Q: The target is an AidA/PixA family protein from Shewanella, possibly just one domain of it: MSEVIDVLIEMDLESMPELSQDKANPTKGLNNFIFLRVKDANGVTGQGGAELRIKGEVGDNVRWRSTSLSGNFEKSVVLYNFASQSSQGGEISTPALHGGVKNEKTLTTKIMTPEQGGLPLSTELIATPYNYMESNLEAHGTITYQFSFQVNDSGSGELIGYGTWDPFINIED

The starting design is a 77-residue minibinder: RVTARSYDFDYDDADAEAIAVGFRLGDGGSLFHLFVRDGDDPVLVFFEGDNGESDETVRAYLEAAADEAIAYLRSRR

Here is the predicted structure of the unmutated complex.
Amino acid sequence: MSEVIDVLIEMDLESMPELSQDKANPTKGLNNFIFLRVKDANGVTGQGGAELRIKGEVGDNVRWRSTSLSGNFEKSVVLYNFASQSSQGGEISTPALHGGVKNEKTLTTKIMTPEQGGLPLSTELIATPYNYMESNLEAHGTITYQFSFQVNDSGSGELIGYGTWDPFINIED
Amino acid sequence: RVTARSYDFDYDDADAEAIAVGFRLGDGGSLFHLFVRDGDDPVLVFFEGDNGESDETVRAYLEAAADEAIAYLRSRR
């Protein structure tokens, strides 16, 4: 039975240096601002960091879900452009984007604020830009991959810039 | 500089998943993101925490938030 592996990609967009305005030449060296997380069962090394190594089995689906620390409320991030290099074999399908800036898939973000002194939690529903990339794990091996990402001001929609980084996947069976 | 911690949750329900990340902000504050999915229906929950909260207290908040998020997603169906 295939599983869905959700990879949270959290970015401290506010602290990033000035980003490239050239979509073909995104800014590198952003690892200190990028935090990746999966369930422990799918994490090999580097949980909470930019070079997280995840693992899955052939037939599993990986969903990369990018967001800023504000939940894309102040600045938003959308993944684009995927590249990979297999070092010990390994194949995945070309990631497909779900959602986007003007996409119909806008996920409702529910903000829960703990009430003073504990539970129950209070909630507020807001709409934010939300999207993810999805791929299937097709063959046993190891993959180094790269995503690029676009950063926009969430209120105005104005382009802020482009960045990139390189994490890892182990595919088992 | 922002630093991150991870929290993991085991749900007995095969369709449910919850993953959380806590961030320590440069001003000393804490921010938590909780991703919850029930089937294909996701919700991202985030909130600020109190400074100095123990991991046990934070985990209790996150577990309660995940339970409420799952209930919310199921109520919309």

How does it sit?

A: Every structure here is a model of the two proteins together, so the outcomes are predictions, not measurements. The binder's first two strands cover target L8, E10, F35, R37 and L69. Its third runs alongside target T109 to M112, and its helix reaches target L119 and L125.

Q: What do Y7W and V21D do to the binder?

A: They bring a large predicted loss. Binder Y7 hydrogen-bonds through backbone to target R37, and V21 packs against that arginine, but the variant has no reliable pose. Burying a charge at 21 may be costly, though the pair leaves the cause open.

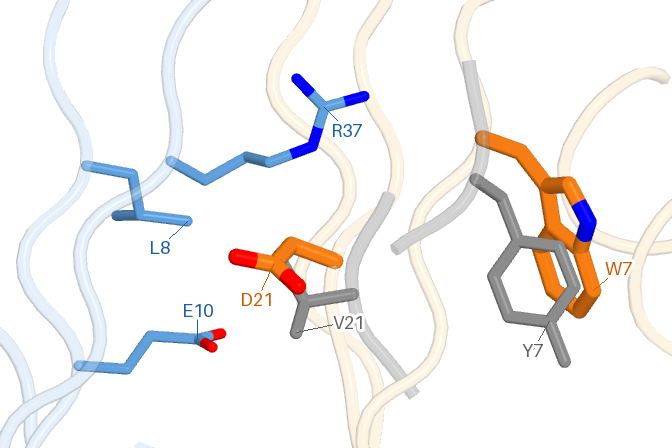
V21D and Y7W near target L8, E10 and R37, with old side chains gray, new ones orange and target residues blue. The close-ups each come from a single predicted structure, whose polar contacts are dashed; the text goes by what most predictions agree on, which may be fewer bonds.

Q: And V43L with A69P?

A: The modelled interaction gets much weaker, with no dependable placement. Binder V43 originally rests on target T109 and K110, while A69 grazes target M112. Proline may disrupt the helix, but its effect cannot be separated from leucine's.

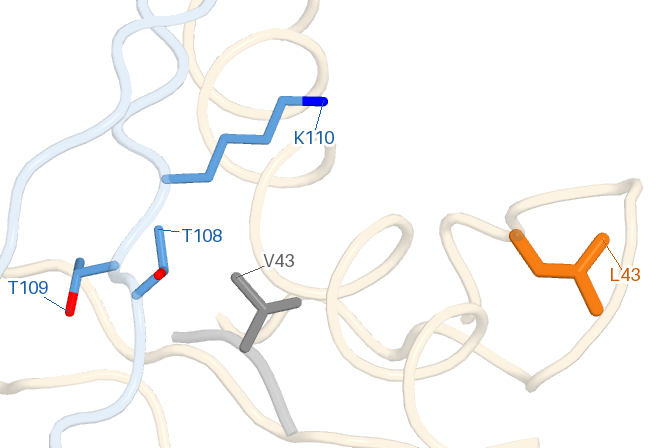
V43L overlaid on the earlier pose, beside target T108, T109 and K110.

Q: What about V21L?

A: It gives a predicted gain and becomes the running best. Valine packs only on target R37, whereas leucine also reaches target E10 and F35, probably filling space the shorter side chain leaves empty. Binder F46 also picks up target F73.

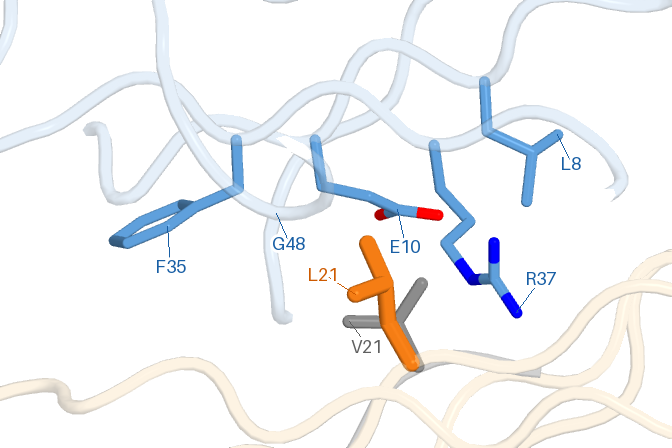
V21L among target L8, E10, F35 and R37.

Q: How does F46W fare on that design?

A: Predicted binding is about unchanged, so F46 stays. Tryptophan trades target F73 for S70 and I111, with backbone hydrogen bonds to target K110 and M112. Binder D8 and L44 lose packing on target D40 and T67 respectively, which may offset that.

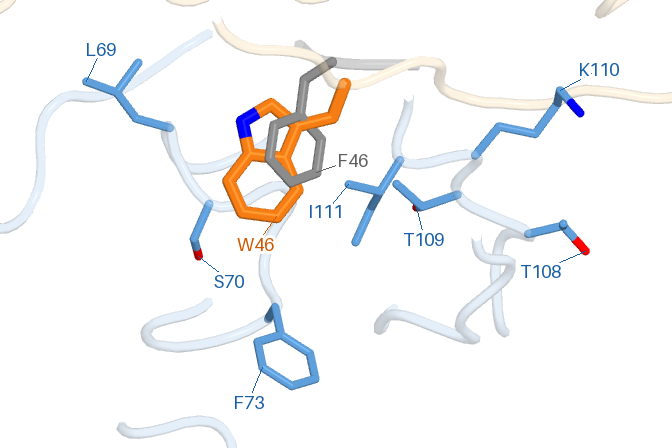
F46W near target S70, F73, K110 and I111.

Q: What happens with F23M and Y72F?

A: This variant is expected to be a much weaker binder. Methionine keeps target E10 and L69 but loses the ring's contact with target F35, and binder V2 leaves target L69. Position 72 touches target L125 either way. Losing target F35 could matter, although neither mutation is isolated.

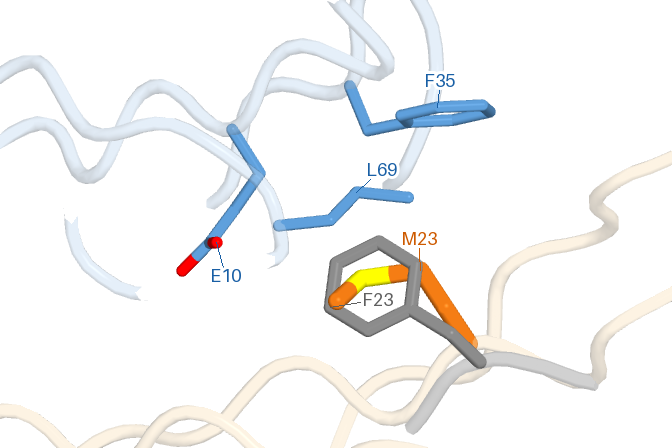
F23M beside target E10, F35 and L69.

Q: And I19E, A20P and Y61F together?

A: They are predicted to be very harmful, leaving the pose uncertain. In the running best, binder I19 packs on target D6 and R37 to K39, A20 makes a backbone hydrogen bond to target R37, and Y61 touches target L119. Charge near the acidic D6, proline in a strand or the missing hydroxyl could each contribute.

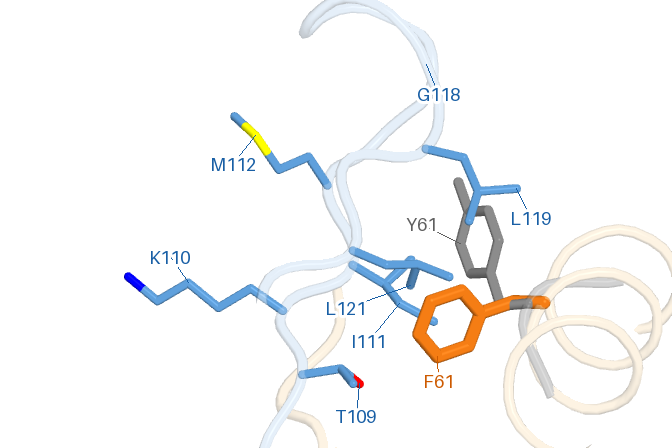
Y61F placed on the earlier pose, near target M112, G118 and L119.

Q: What of H33Q with A64W?

A: The predicted loss is large, and no trustworthy pose emerges. Binder H33 hydrogen-bonds to target E10 and the backbone of target L69, while A64 skims target L119 and L121. Glutamine may not reproduce the ring's geometry, or tryptophan may crowd its neighbours.

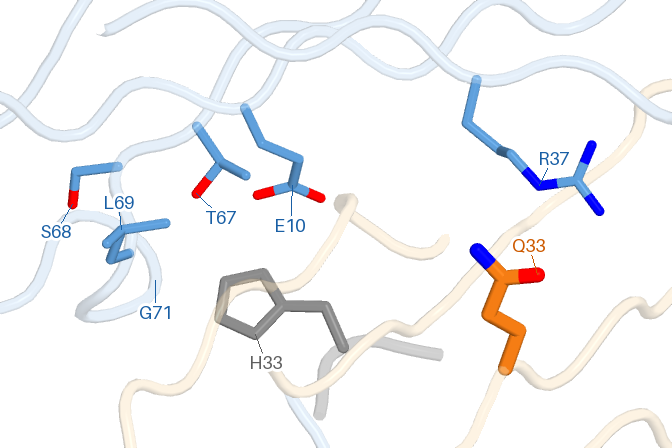
H33Q superimposed on the earlier pose, near target E10 and L69.

Q: Does E53S change anything?

A: It is predicted to be harmless but no improvement, and is not kept. The binder's loop glutamate only brushes target T113 and serine makes no lasting contact, so little seems at stake.

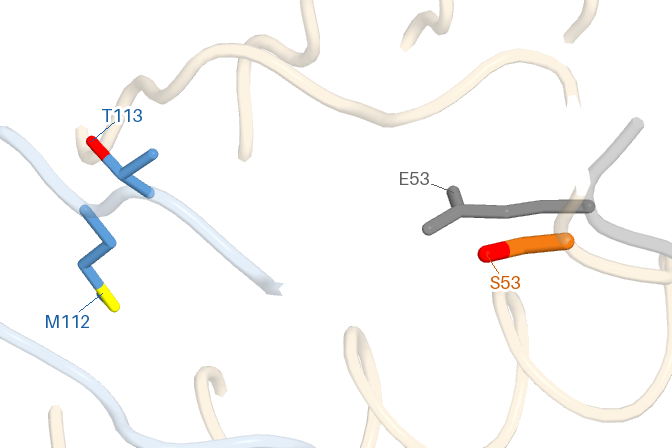
E53S near target M112 and T113.

Q: What about L21D?

A: The modelled interaction weakens sharply, and the binder has no convincing placement. Leucine's packing on target E10, F35 and R37 is lost. Aspartate might seem a partner for that arginine, but it probably pays for shedding water and lying near the acidic E10. This could also account for the loss with Y7W and V21D.

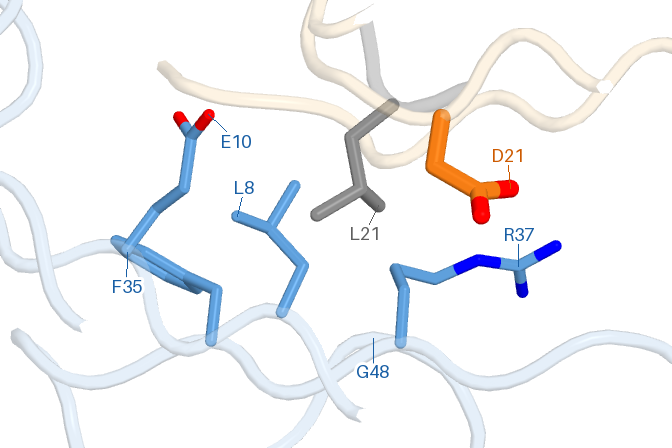
L21D among target E10, F35 and R37.

Q: And Y61I?

A: A large predicted loss follows, without a reliable pose. Binder Y61 leans on target L119, and isoleucine, though hydrophobic, lacks its reach, ring and hydroxyl. Branching close to the backbone may also suit the helix less well.

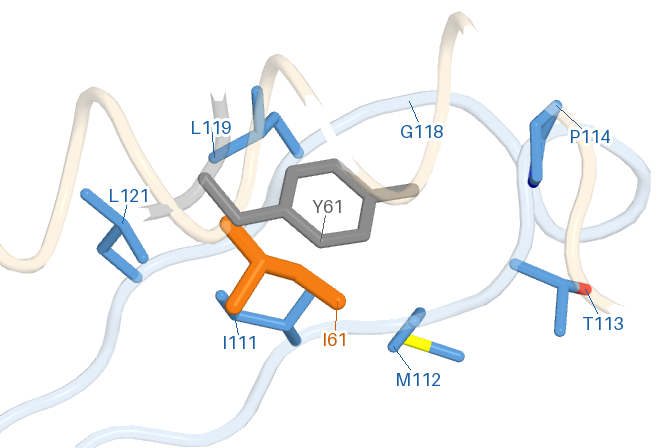
Y61I laid onto the earlier pose, near target P114, G118 and L119.

Q: How do A4L, Y7H and R37H fare?

A: Together they are expected to make a far weaker binder, whose position is unresolved. Beforehand, binder A4 touches target F35, Y7 has its backbone bond to target R37, and the binder's own R37 forms a salt bridge with target D6. Histidine, shorter and mostly neutral, would probably forfeit that bridge, but any of these mutations could be responsible.

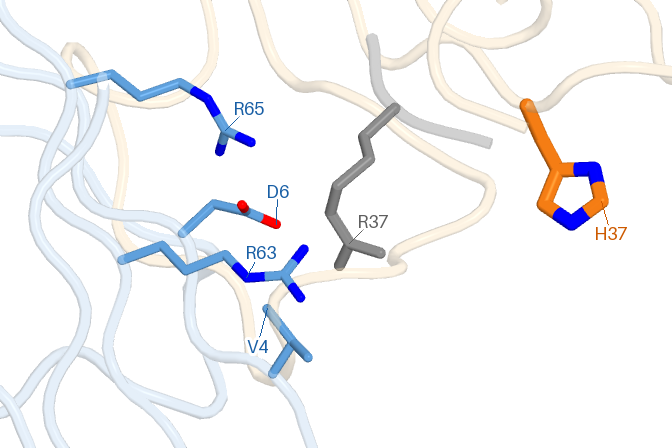
R37H shown on the earlier pose, with target V4, D6, R63 and R65.

Q: What do F46I and D55P do?

A: The modelled interaction gets stronger, and both enter the running best. Position 46 leaves target F73, packs on target S70 and forms a backbone hydrogen bond with target T109. Position 55 has no persistent target contact before or after. Isoleucine favors strands and proline can stabilize the start of a helix, so either may help.

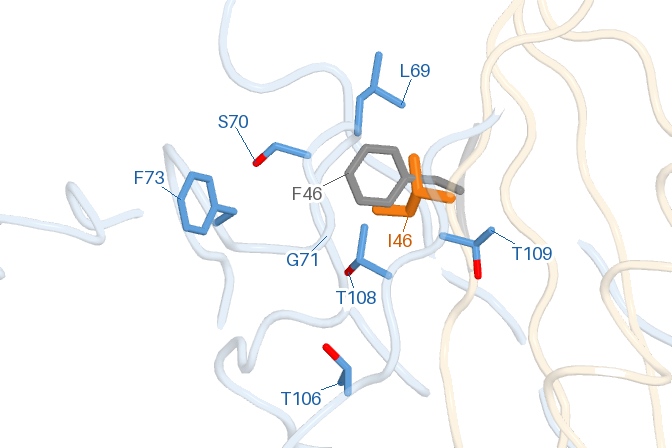
F46I near target S70, F73 and T109.

Q: And A64Y on that background?

A: There is no clear predicted change, so A64 remains. Tyrosine extends alanine's contact with target L119 to P120 and L121, and binder V43, Y61 and A65 gain packing too. The contacts do not explain why this brings no benefit.

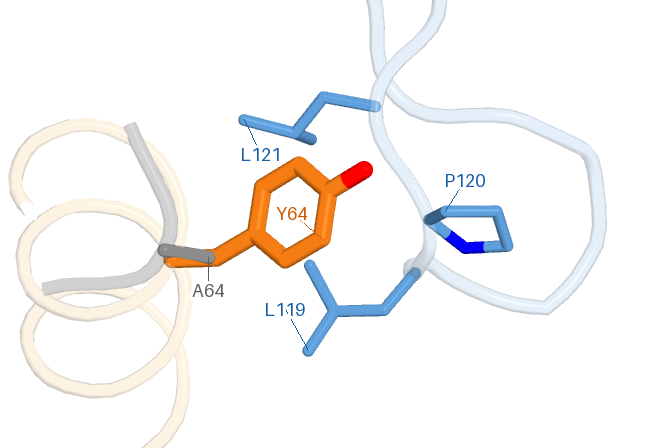
A64Y against target L119, P120 and L121.

Q: What about F23L, G49L and A60E?

A: The combination is predicted to be helpful and becomes the running best. Binder L23 gives up target E10 and L69 but, unlike methionine, keeps target F35. L49 packs on target P114, where glycine had no steady contact, and E60 newly grazes target L119. Binder A4 shifts from target F35 to G48. Covering P114 is a plausible source of the gain, though no mutation can be singled out.

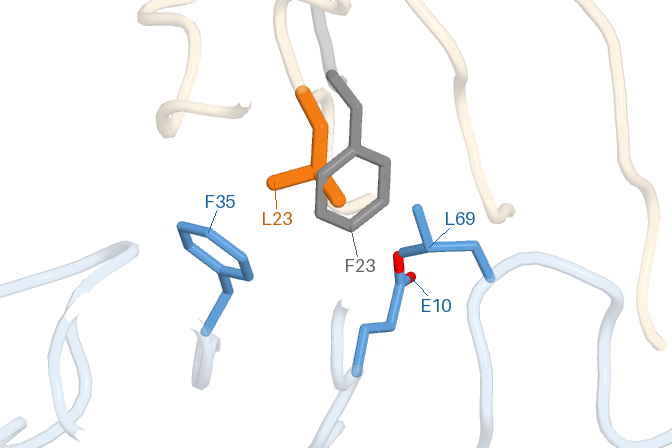
F23L near target E10, F35 and L69.

Q: And L21I, Y61F and Y72R?

A: They produce a predicted loss and are not carried forward. Binder I21 keeps leucine's partners. Y61 by now packs on target P114, G118 and L119 and hydrogen-bonds to the G118 backbone, whereas phenylalanine holds none of these steadily. R72 keeps target L125 and trades packing on target T108 for hydrogen bonds to target T123. The missing hydroxyl at 61 is a likely but unproven cause.

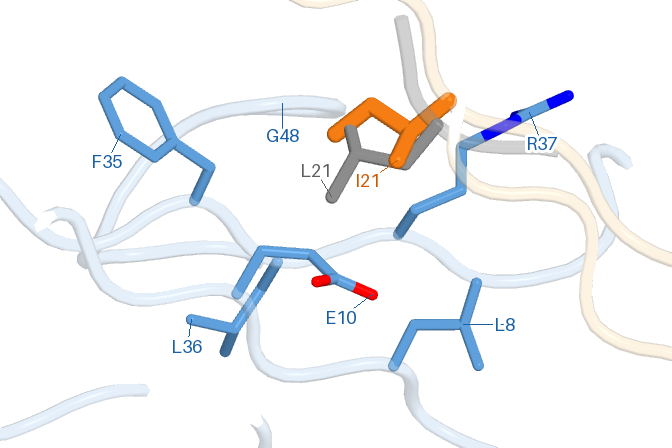
L21I among target E10, F35 and R37.

Q: Which design comes out best overall?

A: The one carrying V21L, F23L, F46I, G49L, D55P and A60E, with a confidently modelled interface and a large predicted gain over the start: RVTARSYDFDYDDADAEAIALGLRLGDGGSLFHLFVRDGDDPVLVIFELDNGESPETVREYLEAAADEAIAYLRSRR

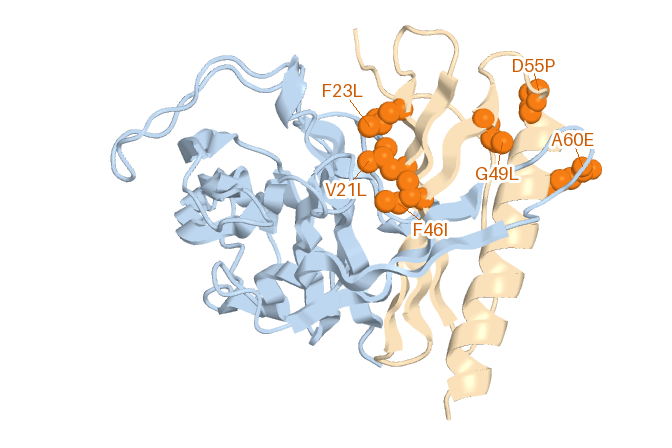
The final complex, with the target pale blue, the binder pale orange and side chains that differ from the start as orange spheres.

Q: What does this target want from a binder?

A: The predictions favor nonpolar side chains at binder 19, 21 and 23, covering target L8, F35 and the stem of target R37, with the clearest evidence for leucine at 21. They also favor a strand at binder 44 to 46 that pairs with the backbone of target T108 to M112, and hydrophobic cover for target M112 and P114 from binder 45, 47 and 49. Tyrosine at binder 61 suits target G118 and L119.

The best model retains polar anchors too: binder H33 with target E10, and salt bridges from binder E17, R37 and D40 to target K39, D6 and R63 respectively, though none is varied alone.

The predictions argue most directly against aspartate at binder 21 and isoleucine at 61. Prolines within a strand or mid-helix are suspect, but appear only in combinations, and larger aromatics at 46 or 64 bring no expected benefit.